# An antibody Fv against the DnaJ 1 J domain

## The starting complex

The starting design is an antibody Fv that sits across the helices and an intervening loop of the J domain of chaperone protein DnaJ 1 from Aquifex aeolicus. All structures and binding outcomes here come from computation, not measurement.

Target sequence: DYYEILGVNRDATKEEIKKAYRKLVRIYHPDINPDPSAQEKFKEINEAYHVLIDDERRSEYDAIL

Starting design: VH: QVELVQSGAEVKKPGESLKISCKGSGYTFTLYAIGWVRQAPGKGLEWMGEINPQVDVTEYSPSFQGQVTISADKSISTAYLQWSSLKASDTAMYYCAREGASGDGLHYWGQGTLVTVSS VL: DIALTQPASVSGSPGQSITISCTGTSSDDDLLEYVSWYQQHPGKAPKLMIYEVSKRPSGVSNRFSGSKSGNTASLTISGLQAEDEADYYCSSFDDDVGRFVFGGGTKLTVL

A model of the two together, with the target as the first chain:
């Protein structure tokens, strides 16, 4: 799930989500990591961040869990 | 070669709306955040906020939260800064800048857009 | 909130070394992990000189170096030249809120 993808707890604050995202970007950004397998990780990280950083999208996602 | 080209200078009156642009080229637009930096005449640099175009996520400096809107159109590799109602105190040079891959600085800068707001 | 304090001005003679300081208002040790430095000549856009405390972008002279100690970052310019006369800004990334902040700027005069 998105929490596992970012490596944060389900009760993570926005600040914790931002920090986790930035840490993963530093590993998987295409200009930092040219490995083709990192591109898929980068997509997953961005998708997780898009949902979890927005209160409304996060609330909707959590309801499905 | 990375290039950020901003829209031209603006002369406006208080209360008017304005949207200025920053078009990126020479790189994959969605891979980097675009920040906006204000410089009032004779003053220093102020970070206003940024947009991550990959995920359409914005962040604002507290001083500018609710004062401006930052947006992007990925299809034309362009970021925007807009005001719904300009004030004379909005007179400044406005720069866009592309962040580094890890958000580690403002690596490439546009040429600036001078906005003058006066009656 | 985090603020960065720079001296208003510094001066040096051609060939000398000078240092510009950038001090954070917080004792948070992580404040200055992502310090960057910008040079701005009159009428021009800023130019990145140093990022991540001490890294130089391609095309920046090795006369420019960066360091930090505690909550103070430093930009050192060796072999000072007339064209180094400009305004210099430090910036840091506040990792807790995900925002950049700029110092107030330092005017460098080459005598």
């Amino acid at each position: 799930d998105y929490y596992e993808i970012l490596g944060v707890n389900r009760d993570a604050t926005k600040e914790e989500i931002k920090k986790a995202y930035r840490k993963l970007v530093r590993i998987y950004h295409p200009d930092i990591n040219p490995d083709p397998s990192a591109q898929e990780k980068f997509k997953e990280i961005n998708e997780a961040y898009h949902v979890l950083i927005d209160d409304e999208r996060r609330s909707e996602y959590d309801a499905i869990l | 070669q990375v290039e950020l080209v901003q829209s031209g200078a603006e002369v406006k009156k208080p209360g008017e709306s304005l949207k200025i642009s920053c078009k990126g080229s020479g790189y994959t637009f969605t891979l980097y955040a675009i920040g906006w930096v204000r410089q009032a005449p004779g003053k220093g640099l102020e970070w206003m906020g940024e947009i991550n175009p990959q995920v359409d996520v914005t962040e604002y400096s507290p001083s500018f939260q609710g004062q401006v809107t930052i947006s992007a159109d990925k299809s034309i590799s362009t970021a925007y800064l807009q005001w719904s109602s300009l004030k004379a105190s909005d007179t400044a040079m406005y720069y866009c800048a592309r962040e580094g891959a890890s958000g580690d600085g403002l690596h490439y800068w546009g040429q600036g857009t001078l906005v003058t707001v006066s009656s | 909130d985090i603020a960065l304090t720079q001296p208003a001005s510094v001066s040096g003679s051609p060939g000398q070394s000078i240092t510009i300081s950038c001090t954070g208002t917080s004792s948070d040790d992580d404040l200055l992990e992502y310090v960057s430095w910008y040079q701005q000549h009159p009428g021009k856009a800023p130019k990145l000189m140093i990022y991540e405390v001490s890294k130089r972008p391609s095309g920046v002279s090795n006369r420019f170096s960066g360091s930090k100690s505690g909550n103070t970052a430093s930009l050192t310019i060796s072999g000072l030249q007339a064209e180094d006369e400009a305004d210099y800004y430090c910036s840091s990334f506040d990792d807790d809120v995900g925002r950049f902040v700029f110092g107030g700027g330092t005017k460098l005069t080459v005598l």

Numbering runs sequentially along each chain. Binder residues are marked VH or VL, and unmarked residues belong to the target.

CDR-H1 and CDR-H3 meet the target's H29–I32 loop, while CDR-H2 lies against Y21, N46, Y49 and H50. VL faces the basic residues K19, R22 and R26. The starting design serves as the current lead until a variant improves on it.

## The H29 loop and the Y21 face

Trial 1 tests VH L31S + VH V55L, replacing residues that touch H29 and P30, and N46 and H50, respectively. The variant is predicted to bind far less avidly than the current lead. The backbone hydrogen bonds survive, but the serine loses P30 and VH Q54 loses N46. A smaller side chain at the loop and a bulkier one at the helix may each spoil the fit.

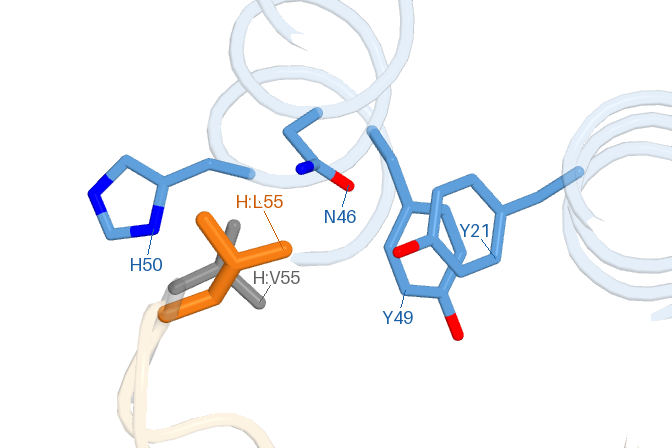
VH V55L is shown with the old side chain gray, the new one orange, and target residues Y21, N46, Y49 and H50 blue. Throughout, dashed lines are the polar contacts of just the one model drawn; some don't hold up in repeat predictions, and the text doesn't count them.

Trial 2 makes VH Y32R + VH N52L. The tyrosine rests on H29 and hydrogen-bonds to D31, and the asparagine bonds to Y21. Modelled with the target, the variant appears a much weaker binder. Its placement is too uncertain to read contacts, although leucine's side chain cannot supply the bond to Y21.

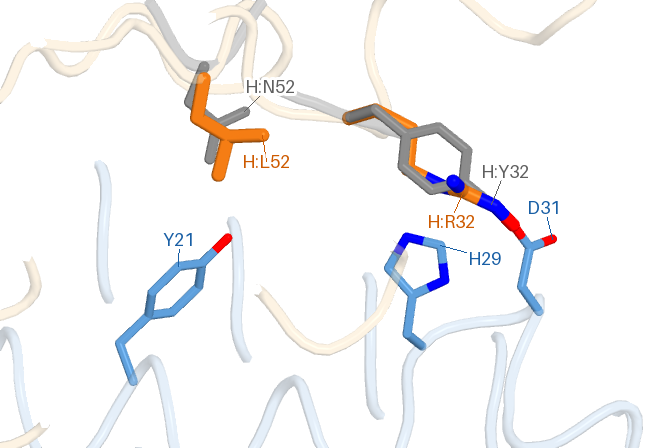
VH Y32R + VH N52L is shown with target Y21, H29 and D31.

Trial 3, VH L31H + VH N52P, changes the leucine beside H29 and P30 and the asparagine bonded to Y21. Here, predicted binding gets far worse. No reliable complex emerges. Proline might distort CDR-H2, but its effect cannot be separated from the histidine's.

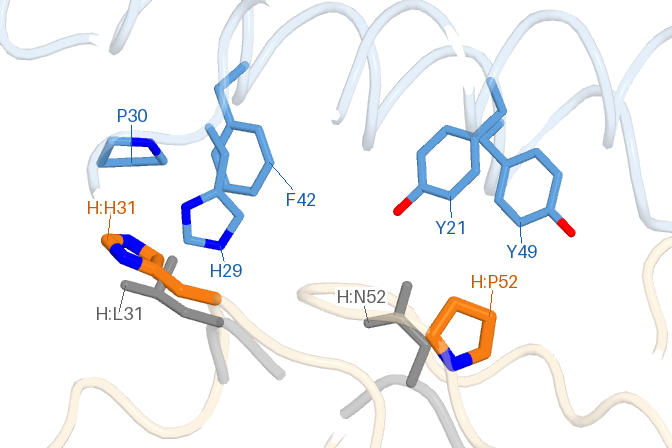
VH L31H + VH N52P is shown with target Y21, H29, P30, F42 and Y49.

Trial 4 combines VH Y32K + VH S102Y, at positions touching H29 and D31, and R26, respectively. According to the model, the pair greatly diminishes binding. The binding geometry is again unresolved, so loss of the ring at H29 and crowding near R26 are only possibilities.

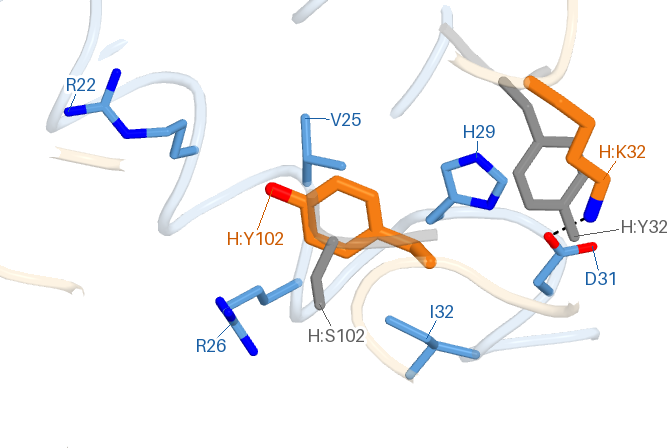
VH Y32K + VH S102Y is shown with target R22, V25, R26, H29, D31 and I32.

Trial 5, VH Y32T + VL G98V, replaces the same tyrosine and a glycine that grazes R22. With both in place, affinity is expected to be far lower. The threonine loses D31 and scarcely reaches H29, which probably outweighs new contact with K18 by the valine and VH E59.

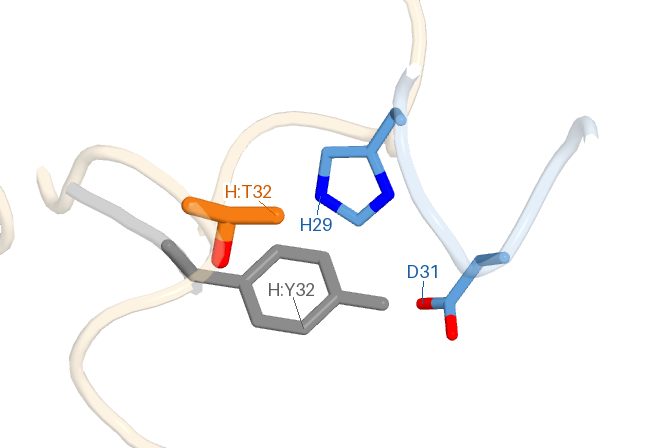
VH Y32T is shown with target H29 and D31.

## The rim at N46, K18 and I32

Trial 6 tests VH Q54I + VL V97L. The glutamine lies against N46, and the valine brushes K18. The variant is predicted to bind about as well as the current lead. Isoleucine keeps the N46 contact and leucine only skims E15 and K18, consistent with little change.

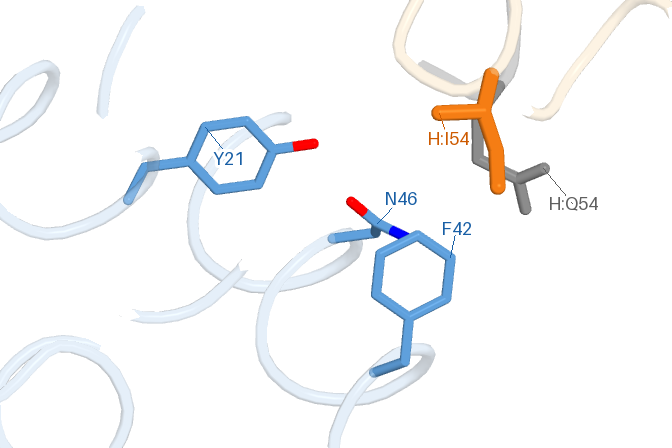
VH Q54I is shown with target Y21, F42 and N46.

Trial 7, VL V97E + VL G98Q, alters residues in marginal contact with K18 and R22, respectively. In the modelled complex, the variant seems about equal as a binder. The glutamate finds no stable partner, while the glutamine and VH E59 settle against K18. VL D95 gains a salt bridge to K19, but VL Y34 loses its hydrogen bond to R26, so gains and losses may cancel.

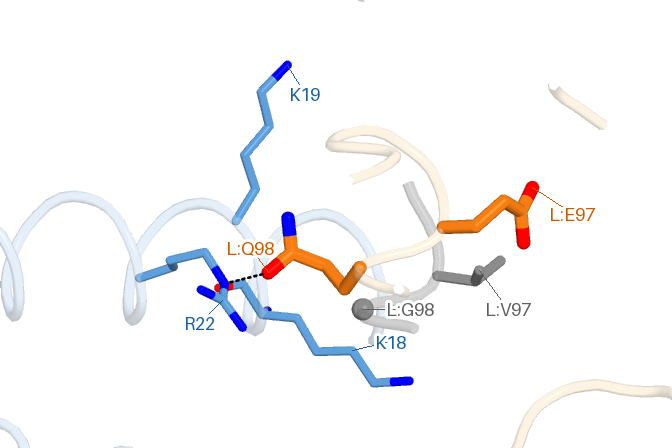
VL V97E + VL G98Q is shown with target K18, K19 and R22.

Trial 8 makes VH A101H + VL V97D, replacing an alanine against H29 and I32 and the valine near K18. Predicted binding stays about where it was, and the starting design remains the current lead. Histidine keeps the alanine's partners, and the aspartate makes no lasting contact. Proximity to a lysine apparently does not ensure a salt bridge.

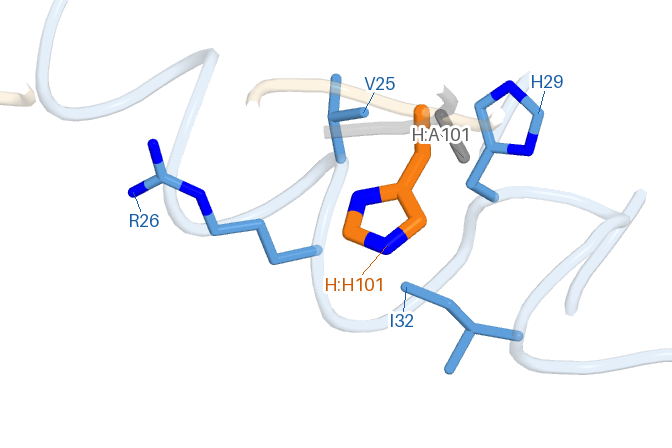
VH A101H is shown with target V25, R26, H29 and I32.

## Y21, R22 and the surrounding surface

Trial 9 introduces VH A33W + VL F93Y. The alanine has no persistent target contact, and the phenylalanine lies against R22. The model indicates that the pair enhances binding, and this variant becomes the current lead. The tryptophan nestles against Y21 and Y49 and hydrogen-bonds to Y21. VH N52 and VH Q54 gain hydrogen bonds to N46, and the latter also reaches K43. Since VL Y93 simply keeps the R22 contact, an indole filling unused space beside the target's tyrosines is a plausible explanation, though neither mutation is tested alone.

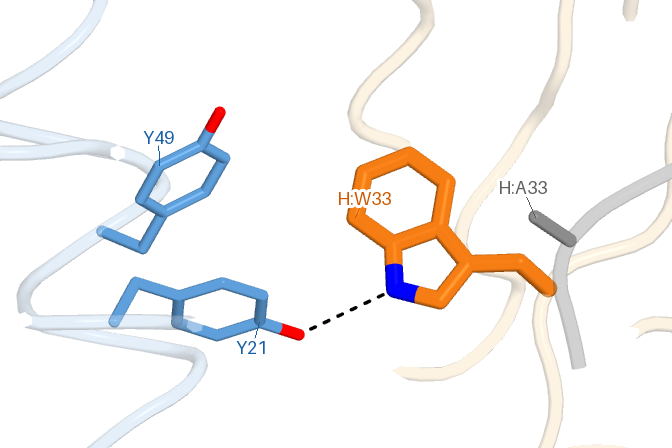
VH A33W is shown with target Y21 and Y49.

Trial 10 tests VH L31M + VH Y32R. The leucine now touches H29, P30 and F42, and the tyrosine still engages H29 and D31. Once these mutations are present, computed affinity is lower. Arginine forms a salt bridge with D31, but neither new side chain rests on H29. VH W33 shifts toward R22 and V25, giving up its Y21 bond and Y49 contact, and VH N52 loses its bond to N46. Even an added salt bridge from VH E50 to R22 seems not to compensate.

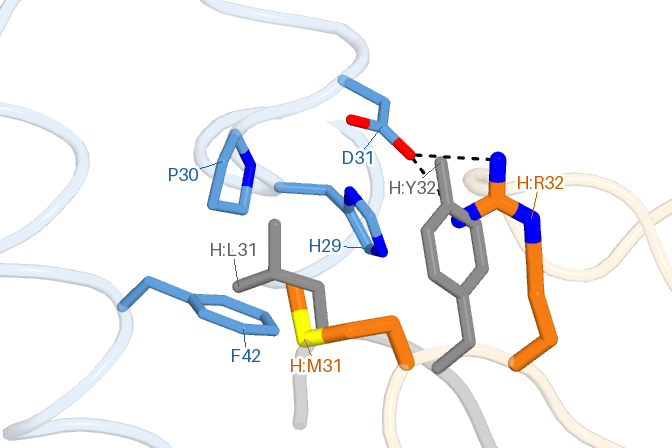
VH L31M + VH Y32R is shown with target H29, P30, D31 and F42.

Trial 11, VH L31M + VL Y34Q, changes that leucine and a tyrosine that lies along R26 and hydrogen-bonds to it. The variant is expected to bind far less avidly than the current lead. Methionine keeps H29 and P30 but loses F42, and glutamine makes no sustained contact. Leaving R26 without this partner probably contributes.

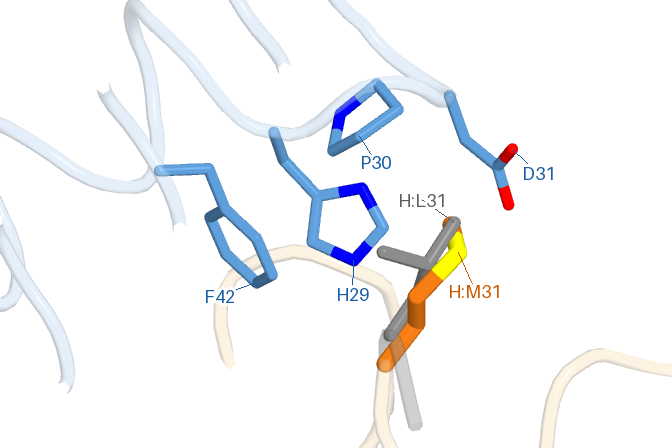
VH L31M is shown with target H29, P30, D31 and F42.

Trial 12 makes VH V57P + VH A101K. The valine touches Y49 and H50, and the alanine H29 and I32. As modelled, the variant is a much weaker binder. Proline trades H50 for I53, lysine trades H29 for D31, and VH W33, VH E50 and VH N52 rearrange as in trial 10. Disturbing both ends of the site together may be the cause.

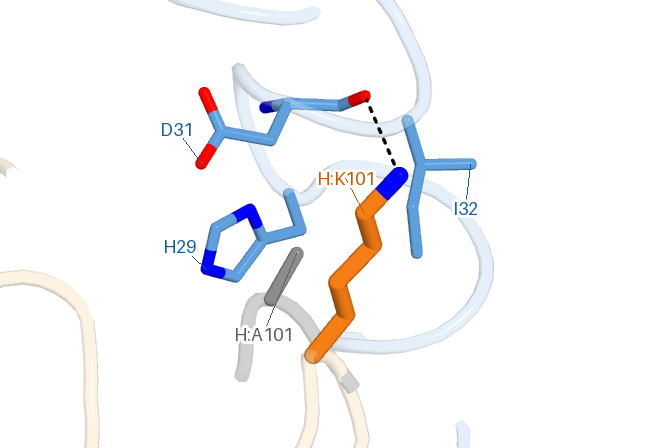
VH A101K is shown with target H29, D31 and I32.

Trial 13 combines VH Q54I + VL Y34R. The glutamine touches K43 and bonds to N46, and the tyrosine bonds to R26. For this pair, predicted binding holds about level, and the current lead is kept. Isoleucine and arginine still touch N46 and R26, respectively, but without hydrogen bonds, and the arginine brings like charges together. VH W33 again loses its Y21 bond and Y49 contact, and VH N52 its N46 bond. New contacts from VH W33 and VH E50 to R22, and from VH V55 to Y49, may offset this.

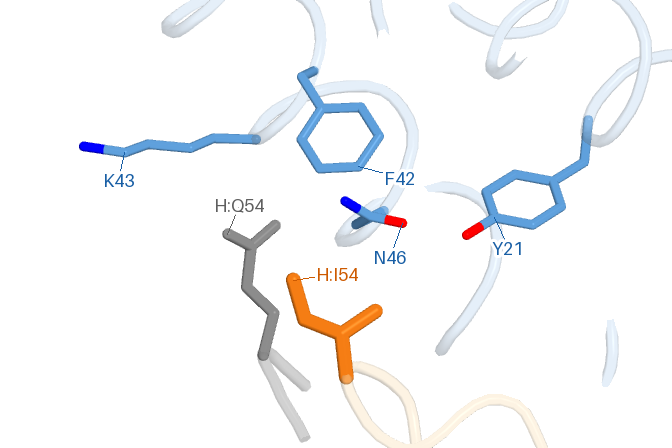
VH Q54I is shown with target Y21, F42, K43 and N46.

## The basic helix and the N46 edge

Trial 14, VL Y93F + VL V97L, reverts the tyrosine against R22 and replaces a valine whose backbone now bonds to K18. The model suggests that the pair strengthens binding, and both mutations join VH A33W in the current lead. Each position keeps its contact. Elsewhere, VH E50 and VH E99 gain salt bridges to R22 and VH S102 gains a backbone hydrogen bond to R26, while VH Q54 loses K43 and VH E59 loses a bond to Y49. The benefit may therefore be indirect, through better seating around R22.

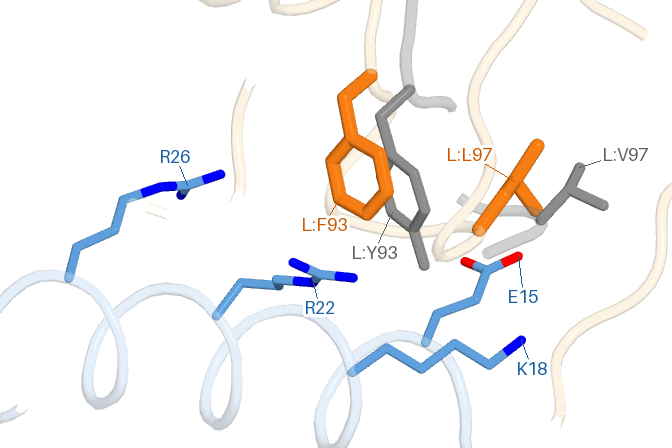
VL Y93F + VL V97L is shown with target E15, K18, R22 and R26.

Trial 15 tests VH Q54I + VL F93Y, changing the glutamine bonded to N46 and the ring against R22. With these in the sequence, predicted affinity is lower. The tyrosine adds a hydrogen bond to R22, but isoleucine only touches N46. VH N52 also loses its N46 bond, and VH W33 exchanges its Y21 bond and Y49 contact for V25. The loss of this network probably outweighs the gain.

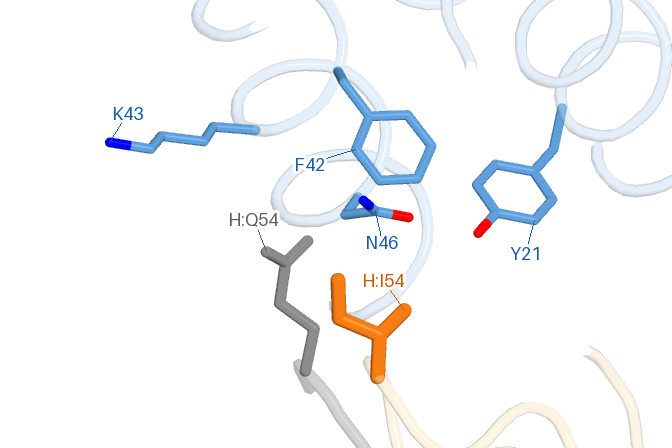
VH Q54I is shown with target Y21, F42, K43 and N46.

Trial 16, VH Q54I + VL V35L, changes the same glutamine and a valine with no regular target partner. The variant is predicted to bind less avidly than the current lead. The leucine finds no partner either, and the same losses recur at Y21, N46 and Y49. This points toward VH Q54I, although trials 6 and 13 suggest that any cost depends on the surrounding sequence.

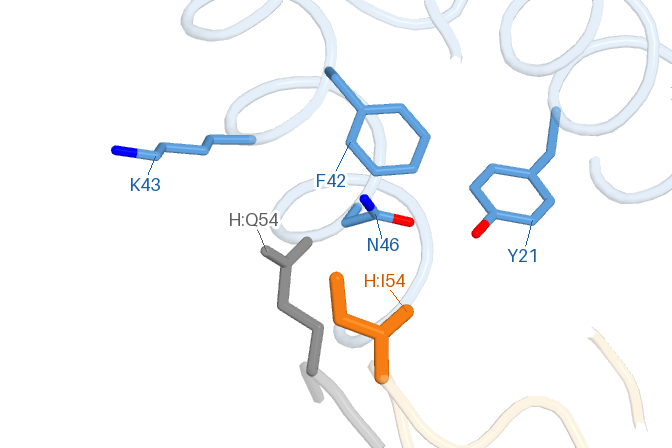
VH Q54I is shown among target Y21, F42, K43 and N46.

Trial 17 makes VH T58S + VL Y34R. The threonine has no consistent target contact, whereas the tyrosine rests on and bonds to R26. The modelled variant appears a weaker binder, so the current lead stands. Serine remains unengaged, arginine sits against the like-charged R26, and VH W33 and VH N52 shift as in trial 15. Repulsion may contribute, but trial 13 tolerates the same arginine, so the contacts do not fully explain the result.

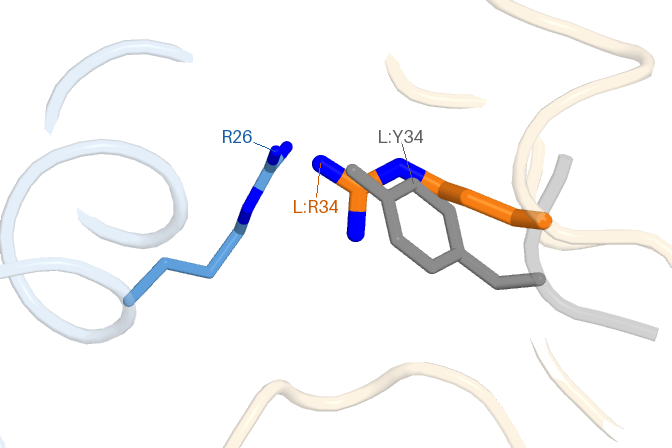
VL Y34R is shown with target R26.

## The whole interface

The best design overall comes from trial 14. It differs from the start by VH A33W + VL V97L and is predicted to bind far better, with a confidently modelled interface.

Final design: VH: QVELVQSGAEVKKPGESLKISCKGSGYTFTLYWIGWVRQAPGKGLEWMGEINPQVDVTEYSPSFQGQVTISADKSISTAYLQWSSLKASDTAMYYCAREGASGDGLHYWGQGTLVTVSS VL: DIALTQPASVSGSPGQSITISCTGTSSDDDLLEYVSWYQQHPGKAPKLMIYEVSKRPSGVSNRFSGSKSGNTASLTISGLQAEDEADYYCSSFDDDLGRFVFGGGTKLTVL

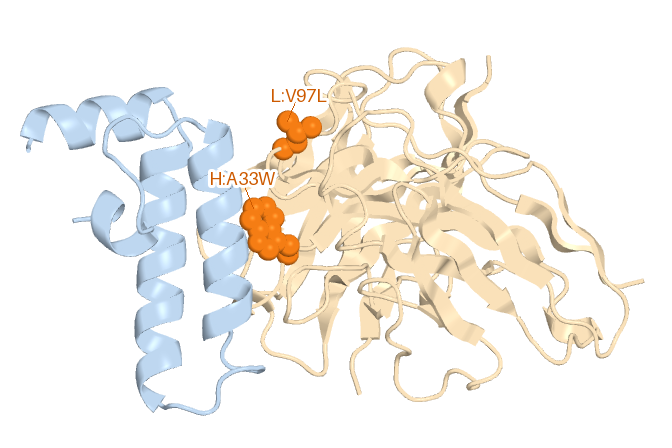
The final complex is shown with the target pale blue, the binder pale orange, and the side chains of VH A33W + VL V97L as orange spheres.

The predictions favor a large aromatic hydrogen-bond donor, VH W33, against Y21 and Y49, supported by the amides VH N52 and VH Q54 at N46. At the target's loop they favor hydrophobic VH L31 and aromatic VH Y32: every variant changing either fares worse, although always alongside another mutation. Compact VH V55 and VH V57 suit the H50 surface.

Along the basic helix, the models favor acids with the right reach: VH E50 and VH E99 at R22, VH E59 at K18, VL D30 at K19 and VL D95 at R26. The rings of VL F93 and VL Y34 cover the arginines. VL position 97 is permissive, but acids there bring no evident gain. The predictions argue against proline in CDR-H2, against giving up contact with H29 or R26, and against adding an isolated polar contact at the expense of the network around Y21 and N46.